Biochemist: The target is a DUF2195 domain-containing protein from Uliginosibacterium.

Target sequence: MPMPARSLIKTVTLALLLPGMAMAAPQLRLHNALAKCVSIEMTPPQSRHQQLILEADFRIKQATAACGCTSMRVAWHSELAGETLSQERFSLSGNTHKRLVLGATDRTQGLRELNLHFSCAAE

Starting minibinder: MKKKLKKAGKALEKGDYKTAIKILKEMEFLDQMDLEDPKVAKLVLKHLKALAKTVKKLKKAFGGISDRAMFAILQKFVFNANKAKEELQ

Structural biologist: All structures and binding effects here are computed predictions, not experimental findings.

Biochemist: Round one mutates binder leucine 48 to alanine, in helix 3, where it has no lasting target contact. Would you expect that to destabilise the complex?

Structural biologist: No, stability likely stays the same, and the starting design remains the running best. Ala48 makes no lasting contact either, probably explaining the tolerance.

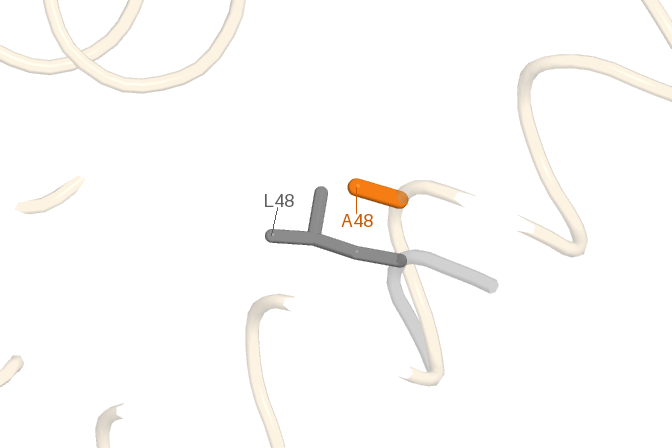
Leucine 48 to alanine, with the old side chain gray and the new orange; target residues, blue in close-ups, are too distant to appear. Only one of the repeated predictions is pictured each time, with dashes for its possible hydrogen bonds; the text counts only contacts that most of the models share.

Biochemist: The binder's loop residue Phe29 rests against target Met72, and its backbone hydrogen-bonds to Ser93. Would phenylalanine 29 to tyrosine tighten or loosen the grip?

Structural biologist: Loosen it, the predictions say. No reliable bound structure emerges, but the added hydroxyl may suit the greasy methionine poorly.

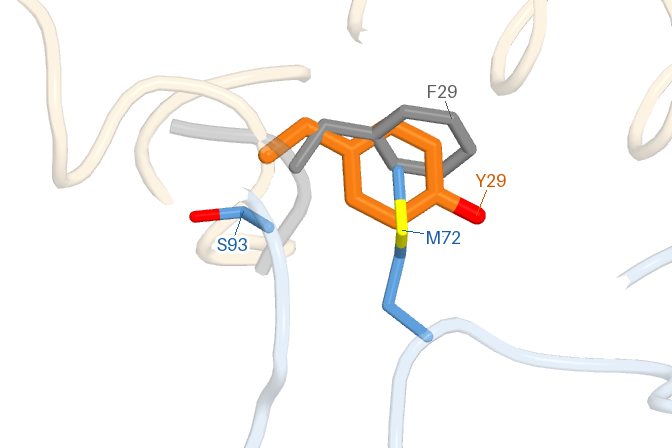
Phenylalanine 29 to tyrosine, with target Met72 and Ser93.

Biochemist: In that loop, Gln32 hydrogen-bonds to target Ser91, Ser93 and Gly94. Claim: the glutamine 32 to histidine variant and the running best bind about equally. True or false?

Structural biologist: True as modelled, so glutamine stays. Histidine bonds to target Ser93 and Thr96 and lies against Gly94, apparently substituting one polar network for another.

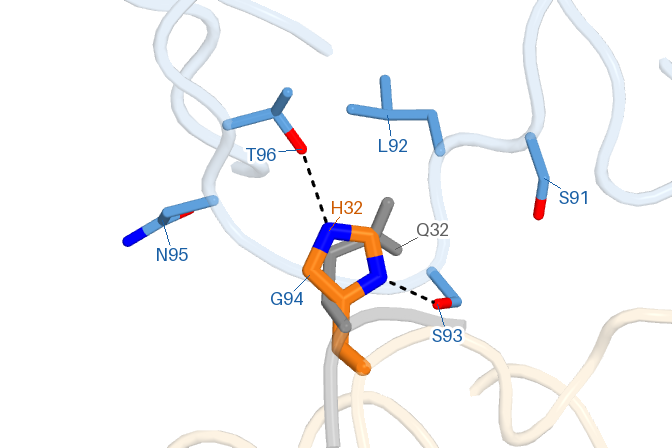
Glutamine 32 to histidine, with target Ser91 through Thr96.

Biochemist: Next come glutamine 32 to leucine and phenylalanine 71 to lysine. Phe71, in binder helix 4, contacts target Ala65, Thr70, Ser71 and Met72. If built, would this variant beat the running best?

Structural biologist: Probably not; it is predicted to fall far short, with no trustworthy placement. Leucine cannot make side-chain hydrogen bonds, and lysine replaces a ring with a charge. Either could be responsible.

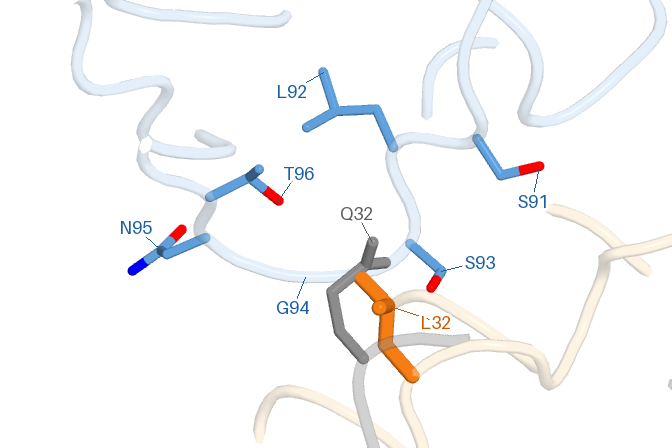
Glutamine 32 to leucine, with target Ser91 through Thr96.

Biochemist: Binder Asn82, in helix 4, bonds to the target's Ser93 backbone and touches Gly94. Is asparagine 82 to glutamine a gain or a loss for binding?

Structural biologist: A predicted wash, so it isn't kept. Gln82 still touches Gly94 but loses the hydrogen bond, suggesting that bond matters little.

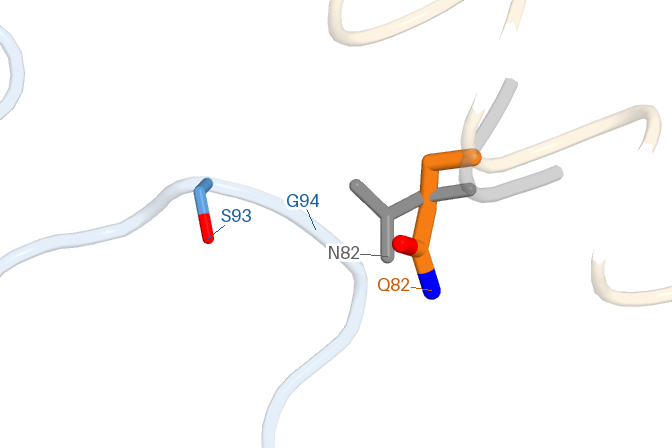
Asparagine 82 to glutamine, with target Ser93 and Gly94.

Biochemist: The binder's loop residue Glu28 forms a salt bridge with target Arg73 and touches Ser91. Would glutamate 28 to tryptophan destabilise the complex?

Structural biologist: Yes, it is likely destabilised. The new contacts are uncertain, but a bulky, neutral ring probably fits this polar patch poorly.

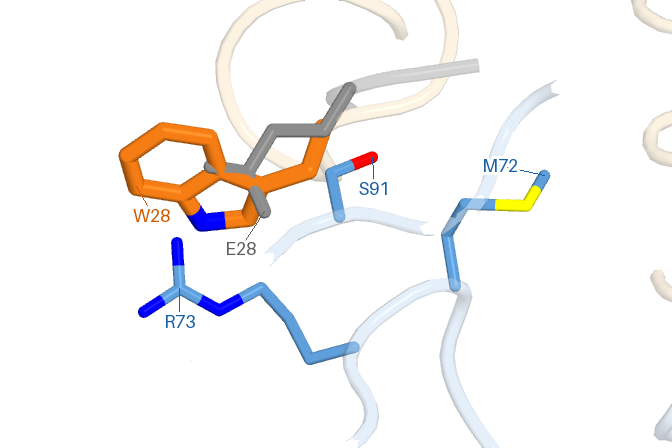
Glutamate 28 to tryptophan, with target Met72, Arg73 and Ser91.

Biochemist: Binder Gln75, in helix 4, lies against target Ala63, Thr64 and Met72, bonding to the Thr64 side chain and the Thr64 and Ala65 backbone. Would glutamine 75 to methionine tighten or loosen the grip?

Structural biologist: Loosen it greatly, by prediction, leaving no dependable bound arrangement. Methionine is similar in length but lacks the amide, so the hydrogen bonds probably matter.

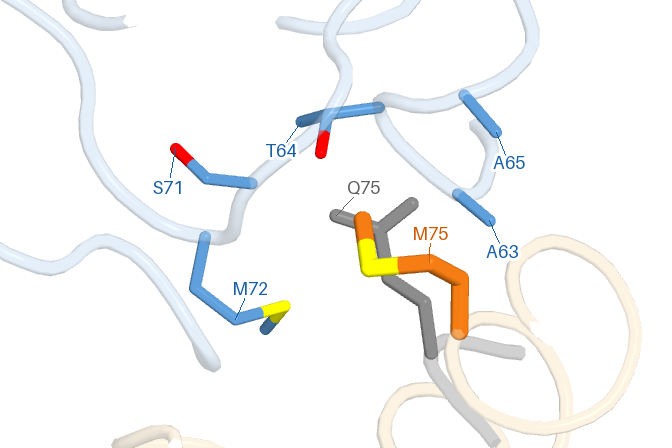
Glutamine 75 to methionine, with target Ala63, Thr64, Ala65 and Met72.

Biochemist: At the same site, I claim glutamine 75 to aspartate leaves binding about equal. True or false?

Structural biologist: False; predicted binding is far better, and this becomes the running best. Asp75 keeps the backbone bonds and nestles against target Ala63, Ala65 and Met72. Target Thr64 and Ala65 begin a helical stretch, where backbone NH groups typically need acceptors, and a shorter side chain may supply one with less flexibility to lose. Binder Val78 also gains contact with target Met72, while binder Glu28 slips off target Arg73.

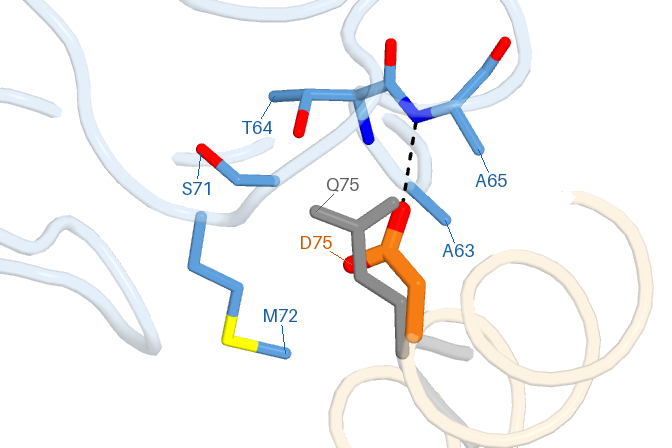
Glutamine 75 to aspartate, with target Ala63, Thr64, Ala65 and Met72.

Biochemist: Binder Glu28 now bonds to target Ser91 and, through its backbone, Ser93. Binder Phe62, in helix 3, has no stable target contact. Would glutamate 28 to glycine with phenylalanine 62 to asparagine beat the running best?

Structural biologist: Probably not; it is expected to fall far short. Gly28 only grazes Ser93, and Asn62 stays off the target. Lost loop contacts or disturbed binder packing could each contribute.

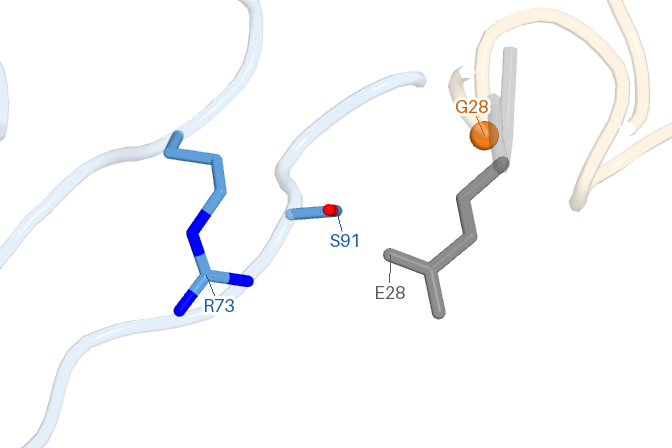
Glutamate 28 to glycine, with target Arg73 and Ser91.

Biochemist: Binder Asn82 still bonds to the target's Ser93 backbone. Is asparagine 82 to glycine a gain or a loss?

Structural biologist: Seemingly neither in the predictions, so asparagine stays. Gly82 has no persistent contact, though binder Phe29 and Asp31 gain bonds to target Ser93 and Ser91, respectively. This side chain looks dispensable.

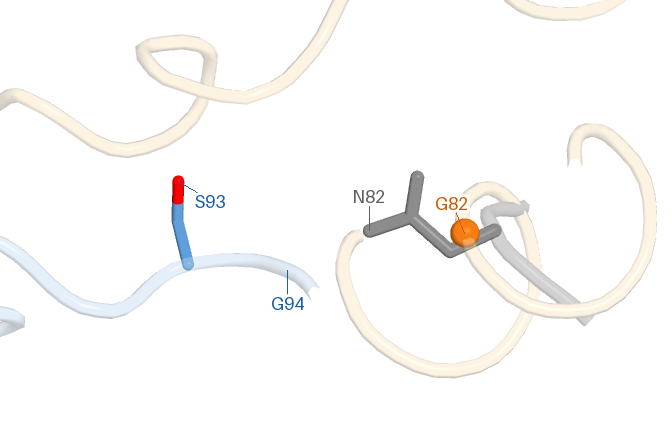
Asparagine 82 to glycine, with target Ser93 and Gly94.

Biochemist: Now take glutamate 28 to glycine alone, at the contact with target Ser91 and Ser93. Would you expect a destabilised complex?

Structural biologist: Yes, likely a severely destabilised one. Glycine keeps the backbone bond to Ser93 but loses Ser91, and binder Met1 comes off target Ser71. The missing side chain, a floppier loop, or both may explain it.

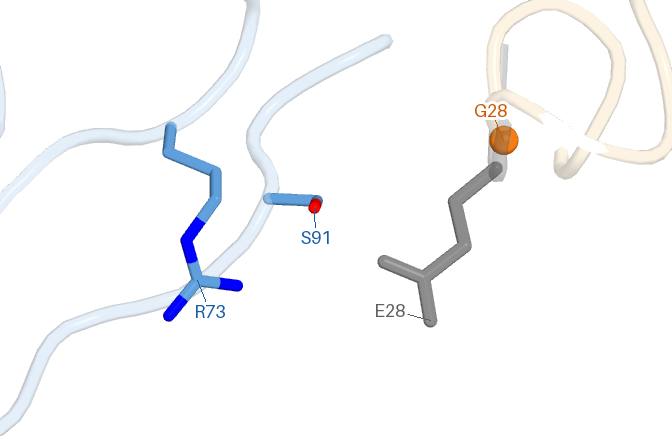
Glutamate 28 to glycine, with target Arg73 and Ser91.

Biochemist: Binder Asp75 holds the backbone of target Thr64 and Ala65. Would aspartate 75 to tyrosine tighten or loosen the grip?

Structural biologist: Loosen it sharply, as computed. No convincing complex emerges; the ring is probably too large to place an acceptor where aspartate does.

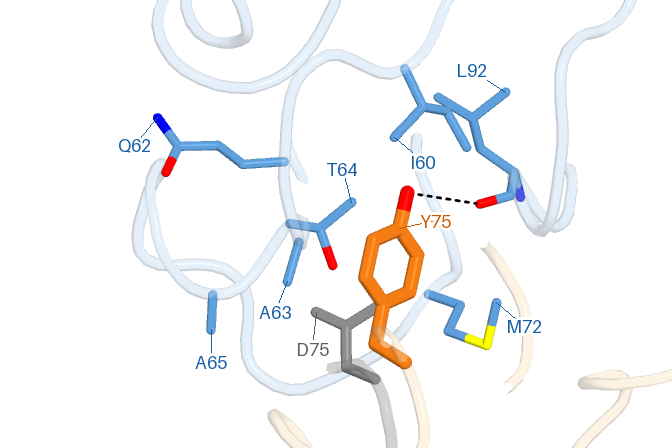
Aspartate 75 to tyrosine, with target residues including Ala63, Thr64, Ala65 and Met72.

Biochemist: Binder Lys76, in helix 4, just brushes target Ala63. Claim: lysine 76 to glutamine leaves binding about equal. True or false?

Structural biologist: False; the variant is predicted to bind better and becomes the running best. Gln76 also just brushes Ala63, and binder Met1 eases off target Ser71, so the contacts don't explain the gain.

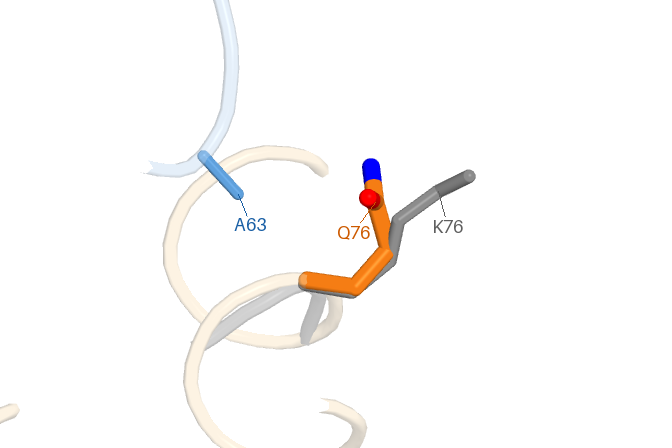
Lysine 76 to glutamine, with target Ala63.

Biochemist: Binder Phe29 leans on target Met72, and binder Gln76 skims target Ala63. Would phenylalanine 29 to asparagine with glutamine 76 to aspartate beat the running best?

Structural biologist: Probably not; predicted binding is far weaker, with no reliable geometry. Losing hydrophobic contact with Met72 is a plausible cause, but neither mutation is isolated.

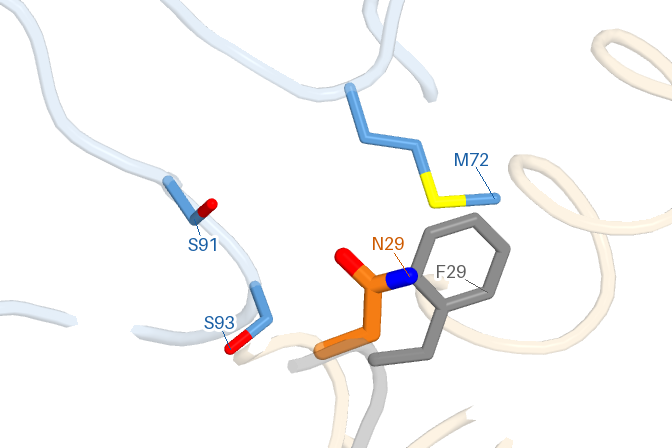
Phenylalanine 29 to asparagine, with target Met72, Ser91 and Ser93.

Biochemist: In binder helix 4, Asp75 bonds to target Thr64 and Ala65, while Val78 sits against target Met72 and Ser93. Is aspartate 75 to glutamine with valine 78 to serine a gain or a loss?

Structural biologist: A large predicted loss. Gln75 bonds to the Thr64 side chain and Ala65 backbone but misses the Thr64 backbone, and Ser78 scarcely reaches the target. That fits glutamine's earlier showing, though lost valine packing may contribute.

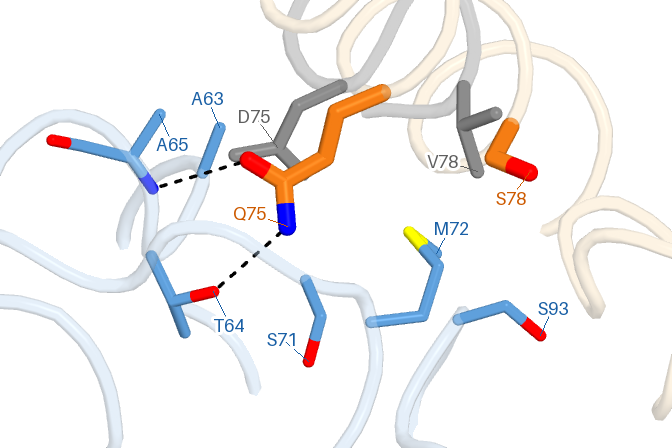
Aspartate 75 to glutamine and valine 78 to serine, with target Thr64, Ala65, Met72 and Ser93.

Biochemist: With Gln76 in place, binder Glu28 still bonds to target Ser91 and Ser93. Would glutamate 28 to glycine destabilise this complex?

Structural biologist: Yes, it is likely destabilised. Only the backbone bond to Ser93 survives, again suggesting that the backbone alone is not enough.

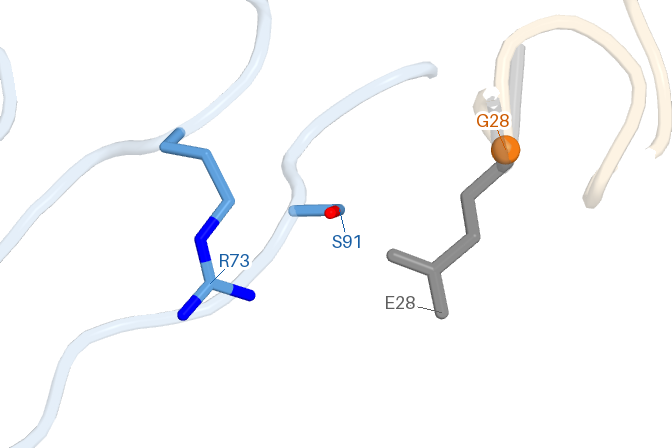
Glutamate 28 to glycine, with target Arg73 and Ser91.

Biochemist: Binder Phe71 nestles among target Ala65 and Cys69 through Met72. Would phenylalanine 71 to tyrosine tighten or loosen the grip?

Structural biologist: Loosen it, according to the predictions. Tyrosine gains hydrogen bonds to the target's Ser71 and Met72 backbone but loses packing against Cys69 and Met72. The new bonds may not repay that loss and the cost of stripping water from the hydroxyl.

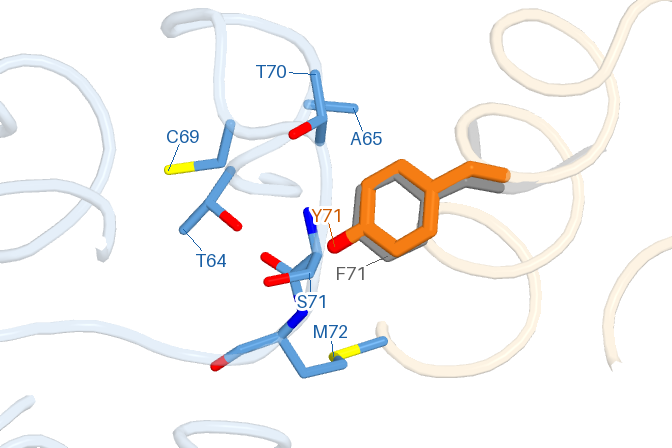
Phenylalanine 71 to tyrosine, with target Ala65 and Cys69 through Met72.

Biochemist: Binder Met1 hardly reaches target Ser71, while binder Asp75 holds the target's Thr64 and Ala65 backbone. Claim: methionine 1 to threonine with aspartate 75 to asparagine leaves binding about equal. True or false?

Structural biologist: False; modelled binding improves, and both are kept. Thr1 has no lasting contact. Asn75 retains the backbone bonds and adds one to the Thr64 side chain, while binder Glu28 regains its salt bridge with target Arg73. Position 75 apparently needs no charge, though neither mutation can be credited alone.

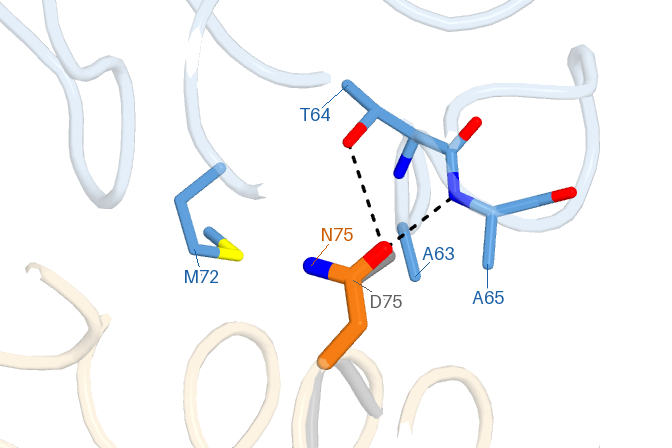
Aspartate 75 to asparagine, with target Ala63, Thr64, Ala65 and Met72.

Biochemist: Which design is best overall?

Structural biologist: That one, predicted to bind far better than the start, with a confidently modelled interface. It carries methionine 1 to threonine, glutamine 75 to asparagine and lysine 76 to glutamine.

Final sequence: TKKKLKKAGKALEKGDYKTAIKILKEMEFLDQMDLEDPKVAKLVLKHLKALAKTVKKLKKAFGGISDRAMFAILNQFVFNANKAKEELQ

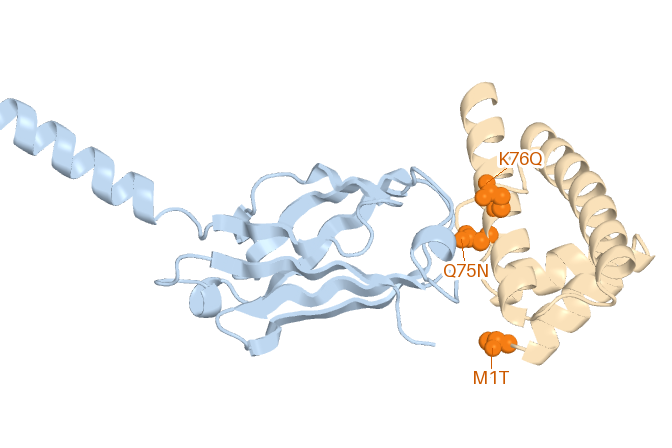
The final complex, with the target pale blue, the binder pale orange and side chains that differ from the start as orange spheres.

Biochemist: What does this target want from a binder?

Structural biologist: The predictions favor a short hydrogen-bond acceptor, asparagine or aspartate, at binder position 75, facing the backbone of target Thr64 and Ala65. Glutamine does less well there, and methionine and tyrosine do badly. Around target Met72, they favor phenylalanine at binder positions 29 and 71, where even an added hydroxyl hurts. Binder position 28 does best as glutamate, reaching target Arg73 or Ser91; glycine and tryptophan are disfavored. Glutamine is preferred to lysine at 76, for unclear reasons.

Binder Val78 seems worth keeping, though it is never changed alone. Binder Asp31, Phe79 and Glu86 also contact the target, but their importance is untested. The binder tolerates histidine at 32, alanine at 48, and glutamine or glycine at 82, all without predicted gain.